Substitutions in an antibody Fv directed against a bacteriophage protein

The surface covered by the binder, an antibody Fv, spanned several strands of a bacteriophage protein and the loops beside them. It presented a mixture of hydrophobic side chains, polar and charged groups, and exposed backbone. All structures and effects on binding described here came from computation, and none was measured in an experiment.

Target sequence: MRLLNVAELIPAGANVVARRRSWQQPLCVELLKHSNGTIEARNIVTGDKVHITPESTGADDWEFVH

Starting design: VH: QVQLQESGPGLVKPSETLSLTCTVSGGSSSSSRYLLGWIRQPPGKGLEWIGSINDSGDTNYNPSLKSRVTISVDTSKNQFSLKMNSMTAADTAVYYCARNDISKDGGENPGARNLFQYWGQGTLVTVSS VL: QSALTQPPSVSGAPGQRVAISCTGSSATIGAGLGVHWYQQLPRTAPKLLIYGNSQRPSGVPDRFSGSQSGTSASLVITGLQPEDEADYFCQSLDLIRSLRVFGTGTKVTVL

The predicted pose of the binder on its target:
Amino acid sequence: MRLLNVAELIPAGANVVARRRSWQQPLCVELLKHSNGTIEARNIVTGDKVHITPESTGADDWEFVH
Amino acid sequence: QVQLQESGPGLVKPSETLSLTCTVSGGSSSSSRYLLGWIRQPPGKGLEWIGSINDSGDTNYNPSLKSRVTISVDTSKNQFSLKMNSMTAADTAVYYCARNDISKDGGENPGARNLFQYWGQGTLVTVSS
Amino acid sequence: QSALTQPPSVSGAPGQRVAISCTGSSATIGAGLGVHWYQQLPRTAPKLLIYGNSQRPSGVPDRFSGSQSGTSASLVITGLQPEDEADYFCQSLDLIRSLRVFGTGTKVTVL
């Protein structure tokens, strides 16, 4: 999936974990969908905001992690 | 460690507004990643999620109840509330508040999300004329 | 709203194995965001029993186990004990309706 498609699937107010398939395990990010429809990426352990690189934003190998 | 307690009236007249408060103790409010929710259970029946609010103030409501429900939080008092307008006999249920907190122990575990780890004891709300 | 489907009841004698199914859809269990299970003892609040399909919170005995496959999940109780007599509810996200859904509930009776 592309990141935009992952973001569309997330319910408002939900915290989900996602990664790119190409990333070395166990690298992942937490995605929070705000009520206004925006997505915020965070470090899964600390909750600190992270920036998704332009390369990763355009990638098509995103998947959910549970 | 985290404890929740519902408070509010046990009896509501038809067409009136239900107002419940949940007091949260043992949790951090300002630096924690948390989800707060309201769930109800009609006598002898299953659980129905009413809605939730997270640490960012994002709300999400059950579409079947959305027009009548407001959830809000007062972080300075470690409290959150439920208001539900236009109560009917069908709204008679035990009302639970619940919380999940992933800031300290659950963060490394992807599966510890979108759930409710801590529950209040519940309060029966009867809608009767 | 869509509920996750569970059998209304299951029963077993002490020491036996019982299994509780939870059936959803590709938008719920099949989305792969984790299935959670709650135990509700008579006249008490629900208690988290299993999360993320198969993980046990601290203090939950290892005779409780969970699994997920496709659009369905299962809770298994081995070595059934009298104190396991309760209602059990599964829970998932619903990616179509943007809400949290509970299963219909299963009463476990210990014979």

Residues were numbered sequentially along each chain, and those of the binder are marked VH or VL. Each mutant was made from, and compared with, the best design so far, initially the starting design.

Bearing the VH Arg113His substitution, the binder was predicted to bind far less strongly. In CDR-H3, the arginine had formed a salt bridge with target Glu30, hydrogen-bonded to the backbone of target Ile44 and lain against target Asn15 and Val17. The mutant could not be placed reliably, but a shorter, largely neutral histidine presumably lacked the reach and charge for these interactions.

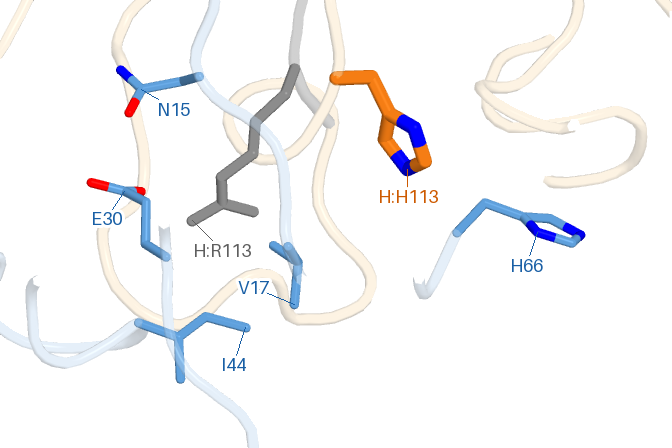
VH Arg113His overlaid on the earlier pose, with the old side chain gray, the new one orange and target Asn15, Val17, Glu30 and Ile44 blue. These views use one predicted model apiece and draw its polar contacts as dashes; the description keeps to bonds found in a majority of the models.

The VH Asn54Tyr mutant was expected to show weaker binding than the starting design. This CDR-H2 asparagine had only grazed target Gly13 and Leu32. An aromatic ring may have been too bulky there, although no dependable model of the complex emerged to confirm this.

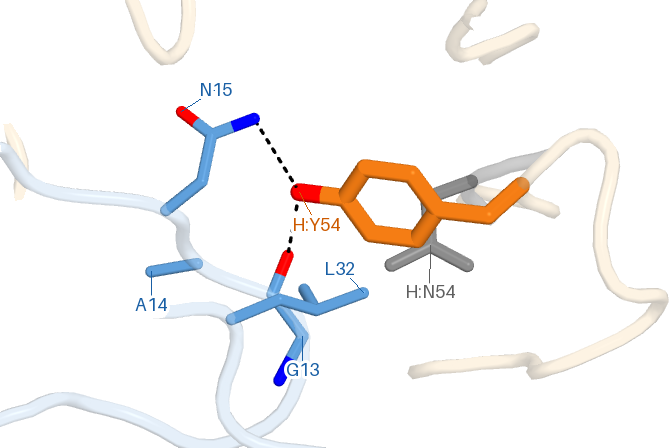
VH Asn54Tyr with target Gly13, Ala14, Asn15 and Leu32.

If VH Asn114His were made, the calculations indicated, binding would be severely compromised. The CDR-H3 asparagine had hydrogen-bonded to the backbone of target Asn15. The mutant's binding geometry was uncertain, but a larger ring plausibly could not reproduce the fit of the small amide.

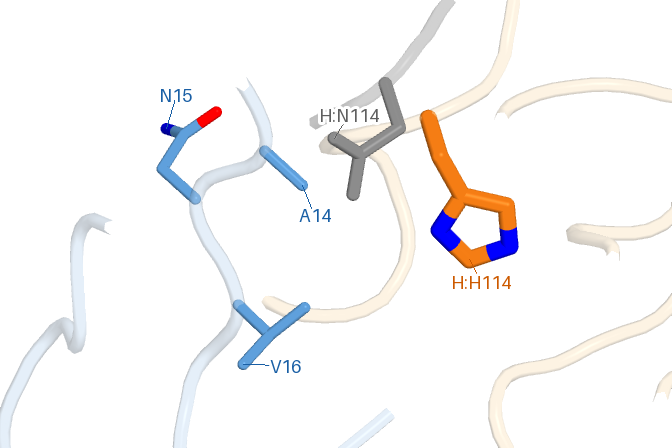
VH Asn114His with target Ala14, Asn15 and Val16.

The next mutant combined VH Asp58Lys, VH Ser103Asn and VL Arg100Tyr, and its predicted binding was far weaker than that of the starting design. VH Asp58 in CDR-H2 had rested against and hydrogen-bonded to target His34 and Ser35, whereas the other two residues, in CDR-H3 and CDR-L3, had made no consistent contact. The charge reversal was therefore a plausible cause, but it was not tested alone and the complex could not be modelled with confidence.

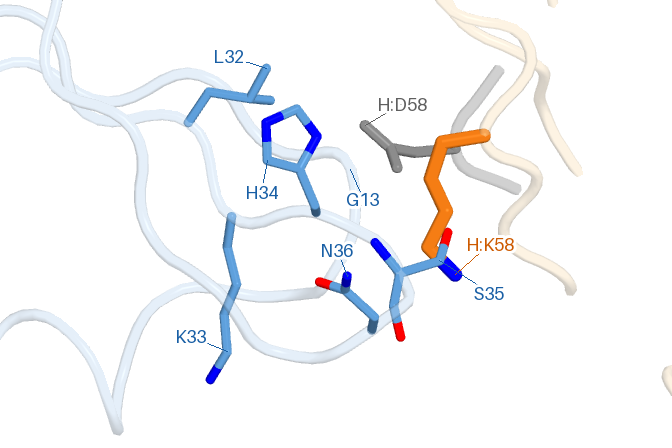
VH Asp58Lys overlaid on the earlier pose, with target Lys33, His34 and Ser35.

In this binder, VH Thr59Ser, VH Gly107Met and VL Gly34His together boosted predicted binding, and the mutant became the best design so far. In CDR-H2, VH Ser59 kept the threonine's main-chain hydrogen bond to target Ser35. Where glycine had merely brushed target Ile44 and Val45, VH Met107 in CDR-H3 lay against target Ile44, Thr46 and Gly47. VL His34 in CDR-L1 turned a marginal contact with target His66 into packing and hydrogen-bonded to the backbone of target Val65.

Elsewhere, VH Asn60 gained contact with target Ala12, and VL Leu95 with target Phe64. VH Arg33 lost its hold on target Ile44, Val45 and Gly47 and came near the like-charged target Arg42. Filling the space beside the two glycines probably outweighed these costs, although no single substitution could be credited.

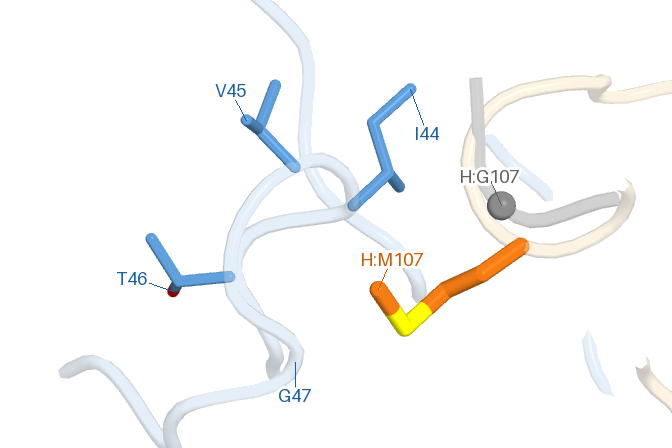
VH Gly107Met with target Ile44, Val45, Thr46 and Gly47.

Once VL Gly32Leu was introduced, the modelled interaction weakened. This CDR-L1 position kept its backbone hydrogen bond to target His66, and both the leucine and VH Pro110 gained packing against that residue. However, VL Leu33 and VL Leu95 lost contact with target Phe64, suggesting that covering this aromatic ring mattered more than the added contact.

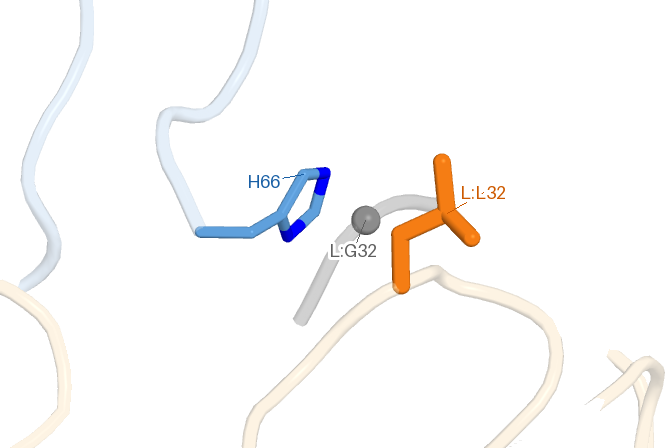
VL Gly32Leu with target His66.

For the VL Leu95Phe mutant, binding was computed to be less strong than for the best design so far. The CDR-L3 leucine had bridged target Leu9 and Phe64, whereas phenylalanine retained only Leu9. A branched aliphatic side chain apparently fitted this hydrophobic patch better than a flat ring.

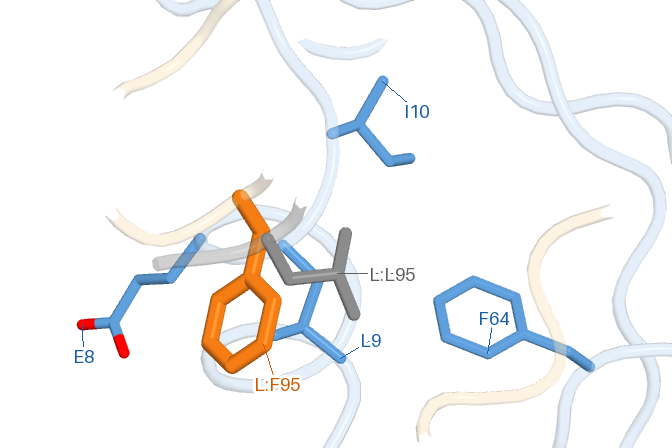
VL Leu95Phe with target Glu8, Leu9, Ile10 and Phe64.

The VL His34Gln mutant was expected to bind far more weakly. The histidine had packed against target His66 and hydrogen-bonded to the backbone of target Val65, and its replacement left the complex poorly defined. Because glutamine can also form hydrogen bonds, the shape of the ring probably mattered as well as its polarity.

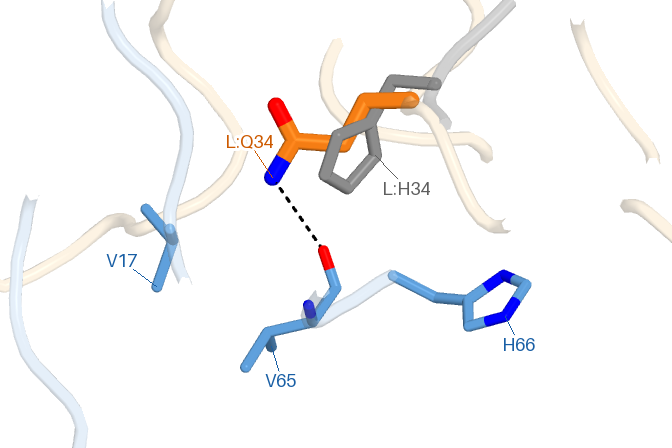
VL His34Gln with target Val17, Val65 and His66.

Had VH Ser56Val, VH Pro110Lys and VL Arg100His been made together, binding would have been greatly impaired, according to the prediction. VH Pro110 in CDR-H3 had sat against target Val17 and Val65, while VH Ser56 had only skimmed target His34, and VL Arg100 target Gly13 and Ala14. Exchanging a rigid proline for a charged, flexible lysine beside two valines may have been costly, but the substitutions were not separated and no reliable structure resulted.

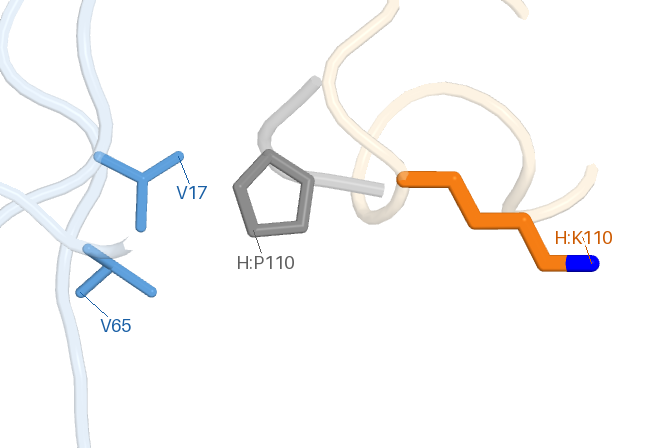
VH Pro110Lys overlaid on the earlier pose, with target Val17 and Val65.

Assessed next were VH Asp58Ser, VH Met107Asn and VL Leu33Val in combination, and computed binding was far weaker than that of the best design so far. VH Asp58 had hydrogen-bonded to target His34 and Ser35, VH Met107 had covered target Ile44, Thr46 and Gly47, and VL Leu33 in CDR-L1 had contacted target Phe64. Each replacement was shorter and may have fallen short of its partners, though the mutant's placement was unresolved and the individual effects unknown.

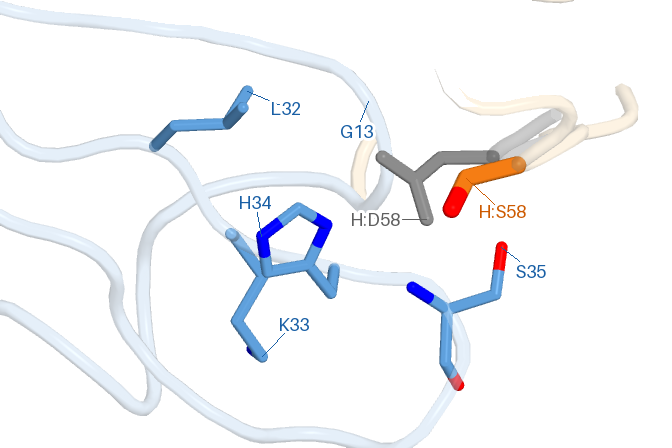
VH Asp58Ser overlaid on the earlier pose, with target Lys33, His34 and Ser35.

VL Arg100Trp enhanced the binder's predicted binding and was carried forward. The CDR-L3 arginine had scarcely reached target Gly13 and Ala14, whereas tryptophan settled against Ala14. New hydrogen bonds linked VH Asn54 and VH Asn60 to the backbone of target Gly13 and Ala12, respectively, and VH Asp58 to target Ser35. VH Arg33 no longer lay near target Arg42, although VH Ser59 lost its bond to target Ser35 and VH Met107 its contact with target Thr46. The broad indole probably suited a surface of small residues and may have helped seat CDR-H2. Tyrosine and histidine had been tried here only alongside other substitutions, so their own effects remained unknown.

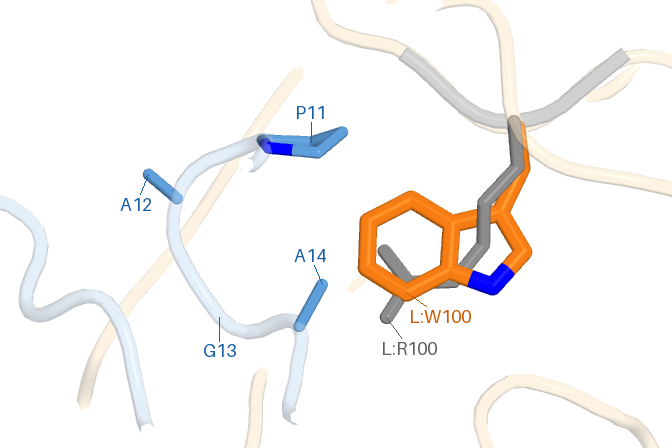
VL Arg100Trp with target Pro11, Ala12, Gly13 and Ala14.

Once VH Asn54Lys was introduced, the predicted interaction weakened sharply. The asparagine had by now been hydrogen-bonded to the backbone of target Gly13, and no trustworthy arrangement was found with lysine. Together with the earlier tyrosine result, this suggested that the site favored a compact polar side chain.

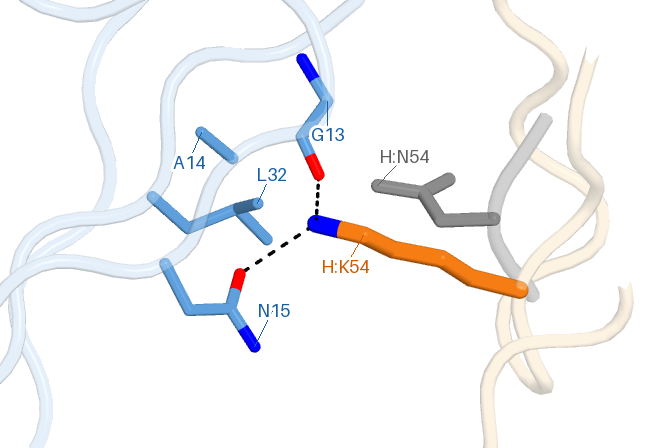
VH Asn54Lys with target Gly13, Ala14, Asn15 and Leu32.

Bearing VH Ile102Trp, VL Ala31Leu and VL Leu93Phe, the binder was computed to bind much less strongly. VL Leu93 in CDR-L3 had rested on target Pro11, while VH Ile102 in CDR-H3 and VL Ala31 in CDR-L1 had lightly touched target Asn15 and Phe64, respectively. All three substitutions added bulk, so crowding was possible, but the model was too uncertain to locate it.

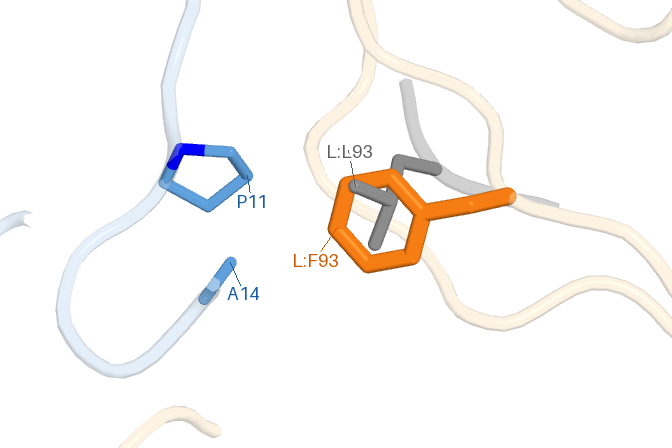
VL Leu93Phe with target Pro11 and Ala14.

The mutant carrying VH Arg33Ser, VH Ser56Glu and VL Ser98Ala was expected to show far weaker binding. VH Arg33 in CDR-H1 had formed a salt bridge with target Glu30, VH Ser56 in CDR-H2 had grazed target Leu32 and His34, and VL Ser98 in CDR-L3 had lain against target Pro11. Loss of the salt bridge was a reasonable explanation, although neither a single mutant nor a well-defined complex was available to support it.

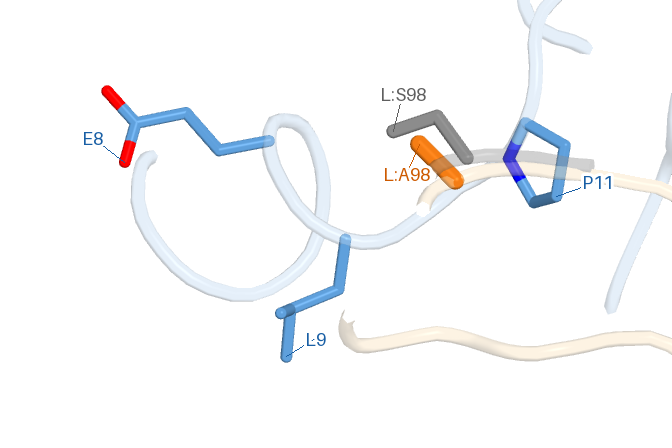
VL Ser98Ala with target Glu8, Leu9 and Pro11.

If VL Ser98Arg were made, the prediction indicated, binding would be improved, and this substitution was retained. Arginine preserved the serine's packing against target Pro11 and added a hydrogen bond to the backbone of target Glu8. Its length presumably let the aliphatic stem cover the proline while the guanidinium group reached the main chain.

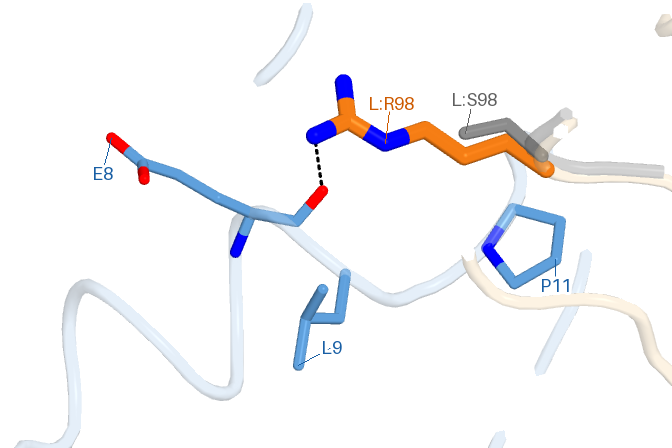
VL Ser98Arg with target Glu8, Leu9 and Pro11.

VH Ile102Asp was then assessed, and its computed binding was far weaker than that of the best design so far. The isoleucine had made only glancing contact with target Asn15 and the mutant could not be positioned with confidence, so the contacts did not explain the loss. Aspartate may have been repelled by nearby target Glu30, or may have disturbed the shape of CDR-H3.

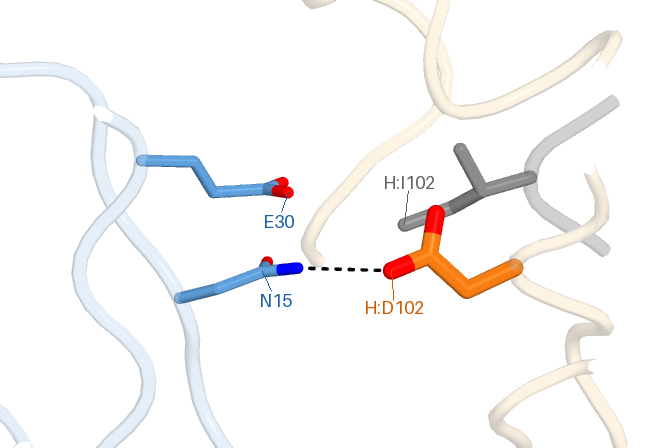
VH Ile102Asp with target Asn15 and Glu30.

The best design overall carried VH Thr59Ser, VH Gly107Met, VL Gly34His, VL Ser98Arg and VL Arg100Trp. It was predicted to bind far better than the starting design, and its interface was modelled with confidence.

Final design: VH: QVQLQESGPGLVKPSETLSLTCTVSGGSSSSSRYLLGWIRQPPGKGLEWIGSINDSGDSNYNPSLKSRVTISVDTSKNQFSLKMNSMTAADTAVYYCARNDISKDGMENPGARNLFQYWGQGTLVTVSS VL: QSALTQPPSVSGAPGQRVAISCTGSSATIGAGLHVHWYQQLPRTAPKLLIYGNSQRPSGVPDRFSGSQSGTSASLVITGLQPEDEADYFCQSLDLIRRLWVFGTGTKVTVL

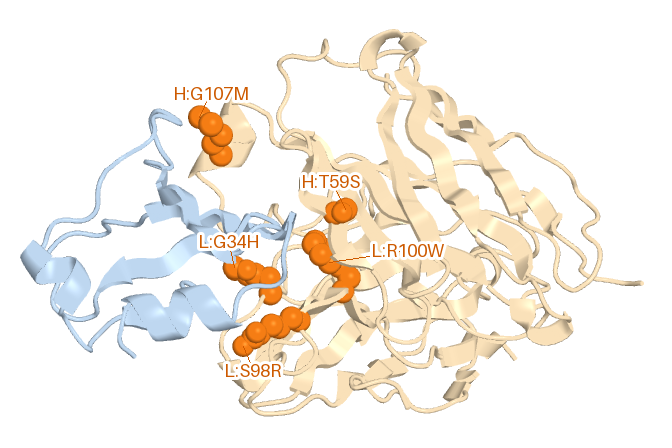
The final complex, with the target pale blue, the binder pale orange and side chains that differ from the start as orange spheres.

Taken together, the predictions favored a binder that paired target Glu30 with VH Arg33 and VH Arg113 and offered short polar side chains for hydrogen bonding: VH Asn54, Asn60 and Asn114 to the target backbone between Ala12 and Asn15, and VH Asp58 to target His34 and Ser35. Nonpolar contact was carried by VH Pro110 on target Val17 and Val65, VH Met107 on target Gly47, VL Leu93 on target Pro11, and VL Leu95 on target Leu9 and Phe64. The models also preferred a histidine ring at VL 34 against target His66, a tryptophan at VL 100 over target Gly13 and Ala14, and a long hydrogen-bond donor at VL 98. They argued against enlarging VH Asn54 or Asn114, shortening VH Arg113, placing an acid at VH 102, or gaining contact elsewhere at the expense of target Phe64.